# Fitting an antibody to a helical face of aq_532

A lysine projects from a helix of aq_532, an uncharacterized protein of *Aquifex aeolicus*, amid a stretch of positively charged side chains. The antibody Fv examined here is modelled against this helical face. Every structure and every effect on binding described below comes from computation rather than measurement.

Target sequence: SDYLLRAESLFSQLKDANAKEETPYLYGKVKGYYEAIKLYAVEYKEDRIKTLFTLMSKNTKKAVRGAYTEREPLTELITFEPRVYFEEYCDGIMDECFYEKHYEKEKFIELVDYFSLKRRVEFLRNHEGKYCAPFDFGMAEALFNAVSLELMQEKPDEKVLIALREKLEPILVMAEEKLRYAMKKELPCYRNRLSEHIGYWKP

Starting Fv: VH: QVTLKESGPTLVKPTQTLTLTCTFSGFSLSTFGVGVAWIRQPPGKALEWLADIYWDDDEDYYPALKNRLTITKDTSKNQVVLTMTNMDPVDTATYYCARIETWYEYQGPFDYWGQGTLVTVSS VL: EIVLTQSPDFQSVTPKEKVTITCRASQSIGNHIHWYQQKPDQYPKLLIKYASESTSGVPSRFSGSGSGTDFTLTINSLEAEDAATYYCQQSYYLPWTFGQGTKVEIK

Backbone model:
Amino acid sequence: SDYLLRAESLFSQLKDANAKEETPYLYGKVKGYYEAIKLYAVEYKEDRIKTLFTLMSKNTKKAVRGAYTEREPLTELITFEPRVYFEEYCDGIMDECFYEKHYEKEKFIELVDYFSLKRRVEFLRNHEGKYCAPFDFGMAEALFNAVSLELMQEKPDEKVLIALREKLEPILVMAEEKLRYAMKKELPCYRNRLSEHIGYWKP
Amino acid sequence: QVTLKESGPTLVKPTQTLTLTCTFSGFSLSTFGVGVAWIRQPPGKALEWLADIYWDDDEDYYPALKNRLTITKDTSKNQVVLTMTNMDPVDTATYYCARIETWYEYQGPFDYWGQGTLVTVSS
Amino acid sequence: EIVLTQSPDFQSVTPKEKVTITCRASQSIGNHIHWYQQKPDQYPKLLIKYASESTSGVPSRFSGSGSGTDFTLTINSLEAEDAATYYCQQSYYLPWTFGQGTKVEIK
Repeated sequence: SDYLLRAESLFSQLKDANAKEETPYLYGKVKGYYEAIKLYAVEYKEDRIKTLFTLMSKNTKKAVRGAYTEREPLTELITFEPRVYFEEYCDGIMDECFYEKHYEKEKFIELVDYFSLKRRVEFLRNHEGKYCAPFDFGMAEALFNAVSLELMQEKPDEKVLIALREKLEPILVMAEEKLRYAMKKELPCYRNRLSEHIGYWKP
Repeated sequence: QVTLKESGPTLVKPTQTLTLTCTFSGFSLSTFGVGVAWIRQPPGKALEWLADIYWDDDEDYYPALKNRLTITKDTSKNQVVLTMTNMDPVDTATYYCARIETWYEYQGPFDYWGQGTLVTVSS
Repeated sequence: EIVLTQSPDFQSVTPKEKVTITCRASQSIGNHIHWYQQKPDQYPKLLIKYASESTSGVPSRFSGSGSGTDFTLTINSLEAEDAATYYCQQSYYLPWTFGQGTKVEIK
């Protein structure tokens, strides 16, 4: 299909608004959704592409508006919340029962190390990632959202999950390193926001 | 079968507040990507977009009317409500609600429309 | 705010003849133009989206073209039921805006 041509049209809107400079978090998020769409276009997964394009379009609209109003809000974080169930194992000799905790889609969760990804993205989101590493954080958040959406599928695609994870990891590391550096050096992006964090006290 | 229908008063006095309800079927605002918009058309004149609201509570307003408009939804009733304050005779128009095309864009074209309701603002 | 100017405001056309309606945007909008048909006393119906994409149920005689600032809706062989007012609409930047309309009548 022509989703890639339509995605390029959205980048024209972003360029005209100077969104890369004015709203770098949202620009990064749009770029992340674009990268995810490209992975799905190779596999011809139309319904997934539609979902990601809708999110890409939403974030483009917000980036363009944000560039003109000088406001850049955090946008969607999509998390997969797997159902938990317990498998009972009983020892007939000792008359004891034990419970083993399991998650729906456990193999796919383990394939991408989902809970670790979720915690890392949430940390950036809650600790000035938007200000200290806006582009990388935005892009990572979009790719993480794509992972979550794939895990929500009735039958997740392992090849896509691996590809998304491989694209996501280096971007997430870069965002984390930028934030860690900003915290260590007390850069304005972190320092100016420190008073807004509950639990941060400096003697 | 996607349908939308506008309801509310057809005659409003200047300065009063207009409340219009869009009741729809064949789709839900709980569904990912879905949005509903209000558009009006003064007699013999062009269409004018007023506001929209999406499944995720995102909403936008025509800037010149932003301080007069409020759009809300009740997903369980398949309803979207437009409130417009301080009505004036120039606001006389047919008011339409429409579904925002859901396939390709968050802010795409309007693919299904209600029949419209004429609201006359007169003393 | 992006202004869309349609031409002509009015056409009276012999059946089976070609109808051409233009829409000019006040700035480049890529292909983010959509076309609607509104018959007398009816609500608008979406015909063409993204300059040239036909929507379900729209007769093949309707086609759209253009990019940037200049867009065209073409009815290749006018039928009696095509008598209507046609509007273009942009979705490039908020606020979403419509052209002033082009009324097409059967001669």

That lysine is Lys61, and its basic neighbours are Lys58, Lys62 and Arg65. Target residues have no prefix, while antibody residues carry H: or L: for the heavy or light chain and are numbered sequentially along each. Each variant is built on and compared with the baseline, the best design so far.

## H:Thr102 to Glu and H:Tyr106 to His

This pair of CDR-H3 mutations is expected to reduce affinity sharply. In the baseline, H:Thr102 only grazes Thr54, whereas H:Tyr106 lies against Thr54, Ser57, Lys58 and Lys61, with a backbone hydrogen bond to Ser57. The variant cannot be placed reliably on the target, so neither mutation can be singled out. The starting design remains the baseline.

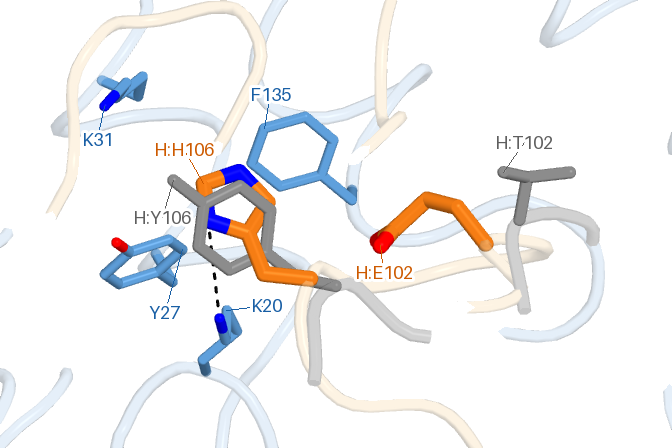
H:Thr102 to Glu and H:Tyr106 to His, with the old binder overlaid on the new pose, old side chains gray, new ones orange, and target Lys20, Tyr27, Lys31 and Phe135 blue. Here and below, any dashes link polar atoms that lie close in one sampled model; the text follows the consensus of the predictions, so the two can differ.

## H:Thr102 to Ala and H:Tyr106 to Ala

Alanine at both positions is predicted to be advantageous. H:Ala102 still skims Thr54, and H:Ala106 retains packing against Ser57 and Lys58. In CDR-H2, H:Trp55 now meets Lys58 and H:Asp56 forms a salt bridge with Lys62, although contacts with Phe53 and Ser9 are lost elsewhere. Less bulk in CDR-H3 may let the neighbouring loop settle against the lysines. Both alanines enter the baseline.

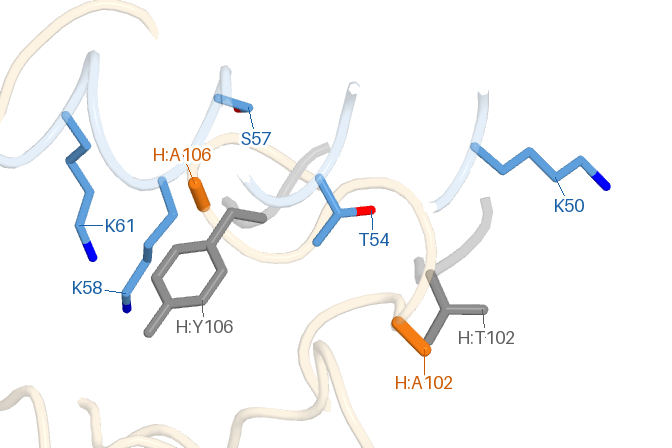
H:Thr102 to Ala and H:Tyr106 to Ala, with Thr54, Ser57, Lys58 and Lys61.

## H:Ala106 to Arg

Arginine here is predicted to be severely damaging. The alanine fits against Ser57 and Lys58, while the variant has no dependable binding geometry. A long, positive side chain plausibly suffers both crowding and repulsion among these lysines.

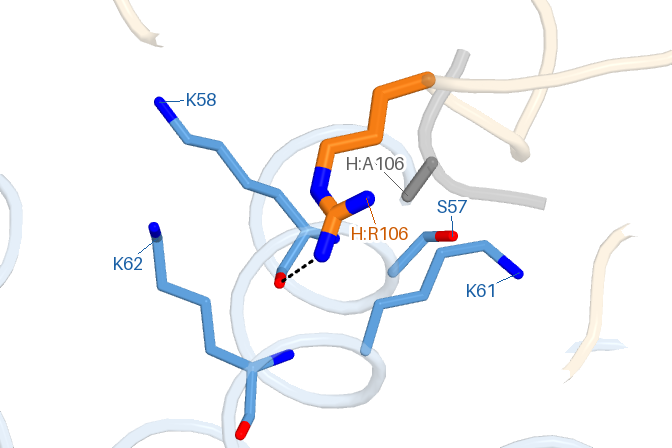
H:Ala106 to Arg, with Ser57, Lys58, Lys61 and Lys62.

## H:Tyr54 to His and H:Ala106 to Tyr

Together, these mutations are expected to reduce affinity greatly. They replace a tyrosine that hydrogen-bonds to Lys61 and return a large ring to the spot beside Ser57 and Lys58. Either could be costly, but the modelled complex is too uncertain to say which.

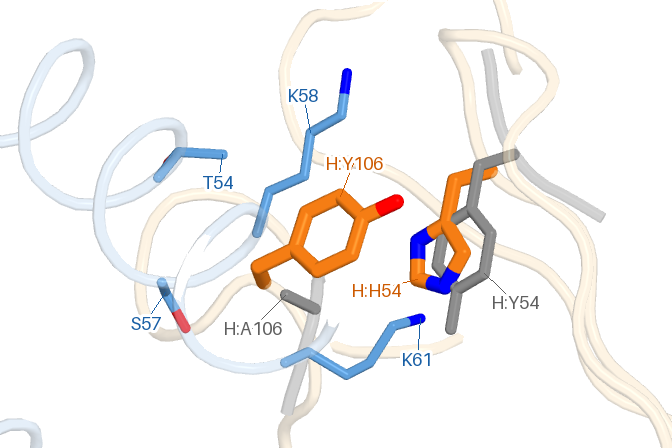
H:Tyr54 to His and H:Ala106 to Tyr, with Thr54, Ser57, Lys58 and Lys61.

## L:His32 to Leu

A steep loss of affinity is predicted for this CDR-L1 mutation. The histidine hydrogen-bonds to Gln13, which leucine's hydrocarbon side chain cannot do. Losing that polar partner is a reasonable explanation, though no trustworthy structure emerges to support it.

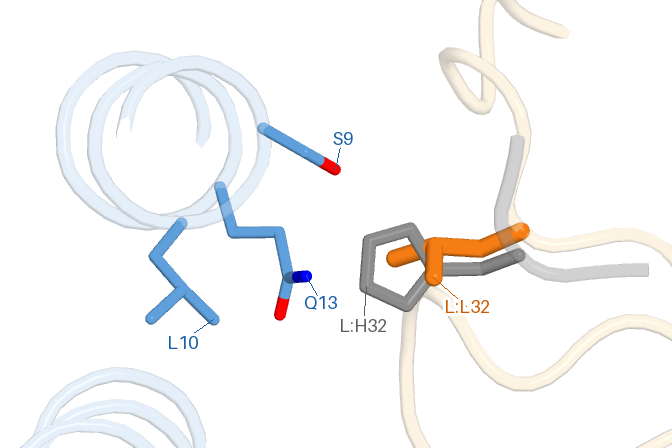
L:His32 to Leu, with Ser9, Leu10 and Gln13.

## H:Tyr104 to Glu

Glutamate is predicted to be tolerated, leaving affinity about unchanged. The tyrosine hydrogen-bonds to Arg6 and rests against Arg6 and Phe53. Its replacement forms a salt bridge with Arg6, engages Tyr3 and hydrogen-bonds through its backbone to Thr54. However, L:Glu53 loses its own salt bridge with Arg6, and L:Tyr92 loses hydrogen bonds to Gln13 and Asp16. The gains and losses appear to cancel, and the baseline keeps tyrosine.

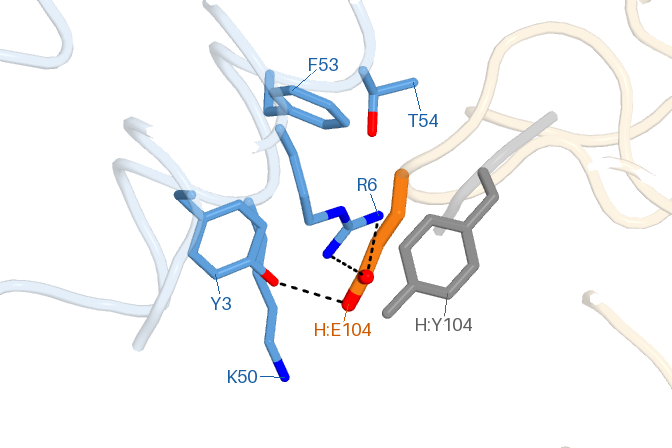
H:Tyr104 to Glu, with Tyr3, Arg6, Phe53 and Thr54.

## H:Phe32 to Tyr and H:Ala106 to Tyr

This combination is predicted to be highly damaging. H:Phe32 normally sits against Thr51, Thr54 and Leu55, where an added hydroxyl might be hard to accommodate. Tyrosine at H:106 might also crowd Ser57 and Lys58. Without a credible placement for the variant, both ideas remain conjecture.

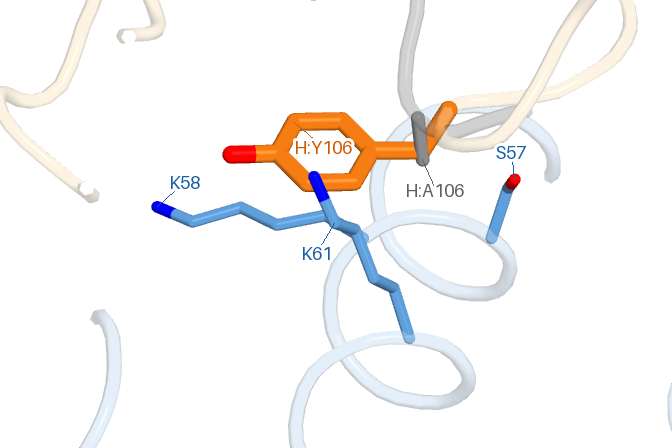
H:Ala106 to Tyr, with Ser57, Lys58 and Lys61.

## L:His32 to Tyr

Tyrosine at this position is expected to enhance affinity. It preserves the hydrogen bond to Gln13 and adds packing against Ser9 and Gln13. Read alongside the leucine variant, this suggests a preference for a ring that can also hydrogen-bond. L:Tyr32 is carried forward.

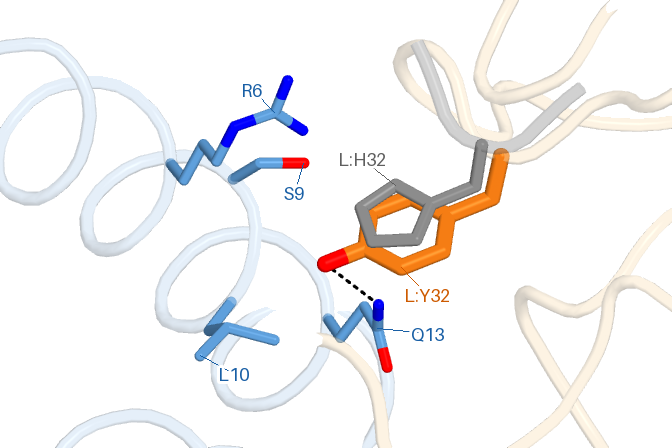
L:His32 to Tyr, with Arg6, Ser9, Leu10 and Gln13.

## H:Tyr104 to Ser and H:Glu105 to Ser

The paired serines are expected to reduce affinity. In the baseline, H:Tyr104 engages Arg6, while H:Glu105 leans on Phe53 and hydrogen-bonds to Ser57. The serines seem too short to do more than brush the helix. CDR-H2 also loses packing on Lys58 and its salt bridge to Lys62, and new contacts elsewhere apparently fail to compensate.

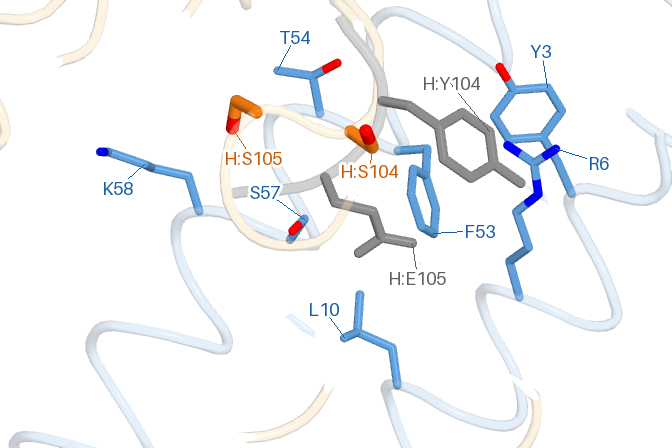
H:Tyr104 to Ser and H:Glu105 to Ser, with Arg6, Phe53, Thr54, Ser57 and Lys58.

## H:Gln107 to Met

Methionine is predicted to be very damaging. The glutamine makes only glancing contact with Lys61, and the variant's position on the target is unresolved, so the contacts do not explain the size of the effect.

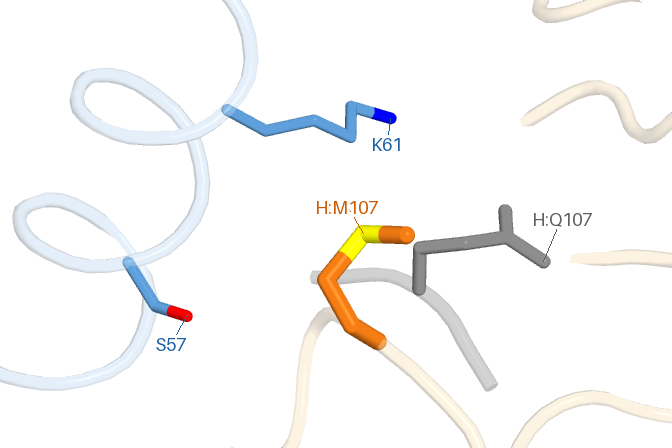
H:Gln107 to Met, with Ser57 and Lys61.

## H:Glu105 to Gln and H:Ala106 to Leu

Affinity is expected to fall substantially with this pair. One mutation neutralizes the glutamate beside Phe53 and Ser57. The other adds branched bulk where the loop backbone hydrogen-bonds to Ser57. Crowding would fit the earlier results at H:106, but no convincing complex is obtained, and the lost charge may matter too.

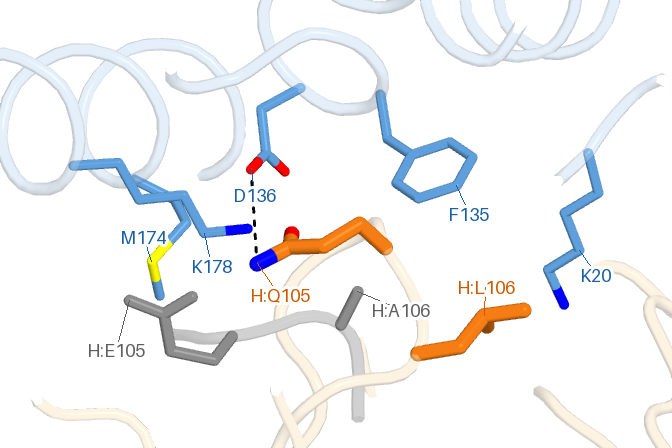
H:Glu105 to Gln and H:Ala106 to Leu, with the old binder overlaid on the new pose and Lys20, Phe135, Asp136, Met174 and Lys178 drawn.

## H:Trp103 to Tyr and H:Glu105 to Asp

These mutations are expected to enhance affinity greatly. H:Trp103 makes a backbone hydrogen bond to Thr54, whereas H:Tyr103 lies against Lys50. The shorter H:Asp105 keeps its charge but gives up the Phe53 packing and Ser57 hydrogen bond, only just reaching Arg6 and Ser57.

Between them, H:Tyr104 gains a hydrogen bond to Asp2 and a backbone-to-backbone hydrogen bond with Thr54, and H:Trp55 now also touches Thr54. The smaller side chains may help by letting their neighbours seat better, though their separate contributions are unknown. Both join the baseline.

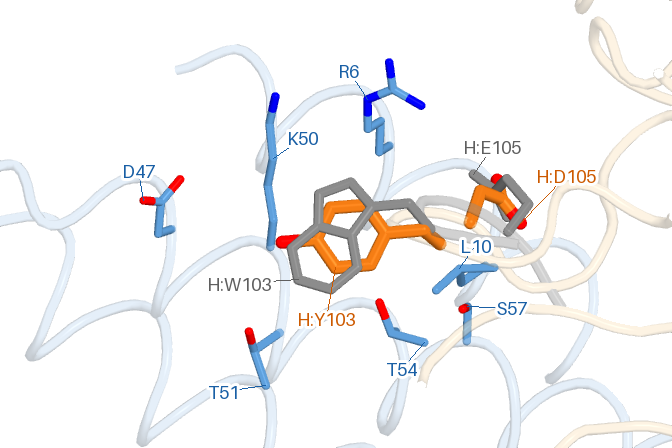
H:Trp103 to Tyr and H:Glu105 to Asp, with Arg6, Lys50, Thr54 and Ser57.

## H:Tyr54 to Lys

Lysine in this CDR-H2 position is predicted to be strongly damaging. The tyrosine rests against Lys58, so the mutation trades an aromatic surface for a like charge. Repulsion is a likely cause, although the variant's contacts cannot be assigned with confidence.

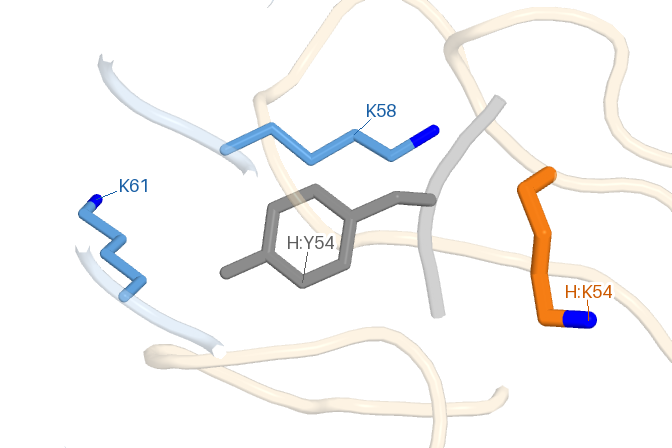
H:Tyr54 to Lys, with Lys58 and Lys61.

## H:Trp55 to Met and H:Tyr103 to Trp

A large reduction in affinity is expected from these mutations. H:Trp55 covers Thr54 and Lys58, and H:Tyr103 contacts Lys50. Flexible methionine may substitute poorly for the broad ring, or tryptophan at H:103 may unsettle its loop. The variant yields no reliable structure to distinguish these possibilities.

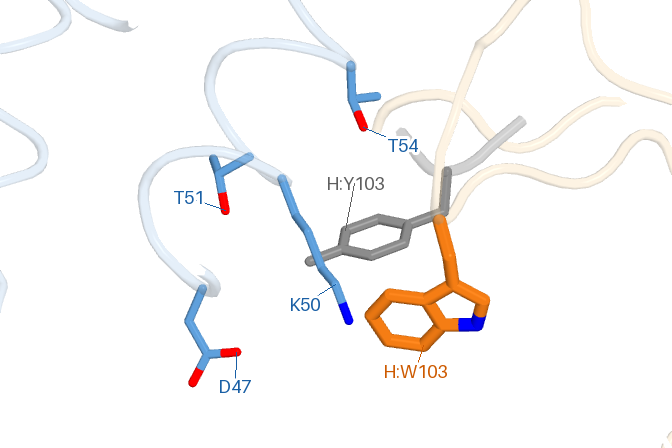
H:Tyr103 to Trp, with Asp47, Lys50, Thr51 and Thr54.

## H:Asp105 to Ser and L:Tyr92 to Thr

This variant is predicted to be severely damaging. H:Ser105 gains a hydrogen bond to Ser57, which the aspartate scarcely reaches. L:Thr92 still contacts Gln13 but lacks the tyrosine's hydrogen bond to Asp16, and CDR-H2 loses contacts with Thr54, Lys58 and Lys62. These losses may outweigh the new hydrogen bonds, including others to Thr54 and Ser9. Neither mutation is kept.

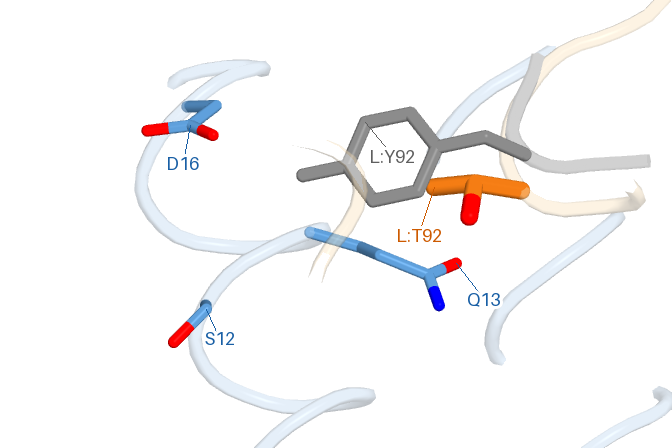
L:Tyr92 to Thr, with Ser12, Gln13 and Asp16.

## The resulting design

The best design overall carries H:Thr102 to Ala, H:Trp103 to Tyr, H:Glu105 to Asp, H:Tyr106 to Ala and L:His32 to Tyr. It is predicted to bind far better than the starting Fv, and its interface is modelled with confidence.

Final Fv: VH: QVTLKESGPTLVKPTQTLTLTCTFSGFSLSTFGVGVAWIRQPPGKALEWLADIYWDDDEDYYPALKNRLTITKDTSKNQVVLTMTNMDPVDTATYYCARIEAYYDAQGPFDYWGQGTLVTVSS VL: EIVLTQSPDFQSVTPKEKVTITCRASQSIGNYIHWYQQKPDQYPKLLIKYASESTSGVPSRFSGSGSGTDFTLTINSLEAEDAATYYCQQSYYLPWTFGQGTKVEIK

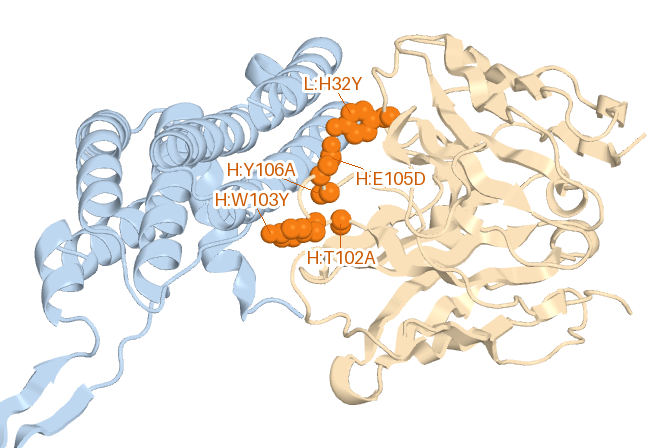
The whole final complex, with the target pale blue, the antibody pale orange and side chains that differ from the start as orange spheres.

## What this target wants from a binder

Against the basic patch, the predictions favor acids supported by aromatic rings. H:Asp56, H:Asp58 and H:Asp60 supply salt bridges to Lys58, Lys61, Lys62 and Arg65. H:Tyr54 and H:Trp55 flank Lys58, L:Trp96 meets Lys61, and H:Phe32 covers nearby Thr51, Thr54 and Leu55.

In CDR-H3, they favor alanines at H:102 and H:106, along with the pairing of H:Tyr103 and H:Asp105. This arrangement lets the loop backbone hydrogen-bond to Thr54 and Ser57. H:104 accepts tyrosine or glutamate, both of which reach Arg6, and polar glutamine is preferred to methionine at H:107.

Around Gln13, rings that can hydrogen-bond are favored. L:Tyr92 and L:Tyr93 hold this region in the final model. Tyrosine is also preferred at L:32, although it is not among that model's main contacts.

The predictions argue against positive charge beside the lysines at H:54 or H:106, leucine at L:32, and shortening both H:104 and H:105 to serine. Bulk at H:106 and loss of the rings at H:55 or L:92 also look unfavorable, with the caution that most of that evidence comes from paired mutations.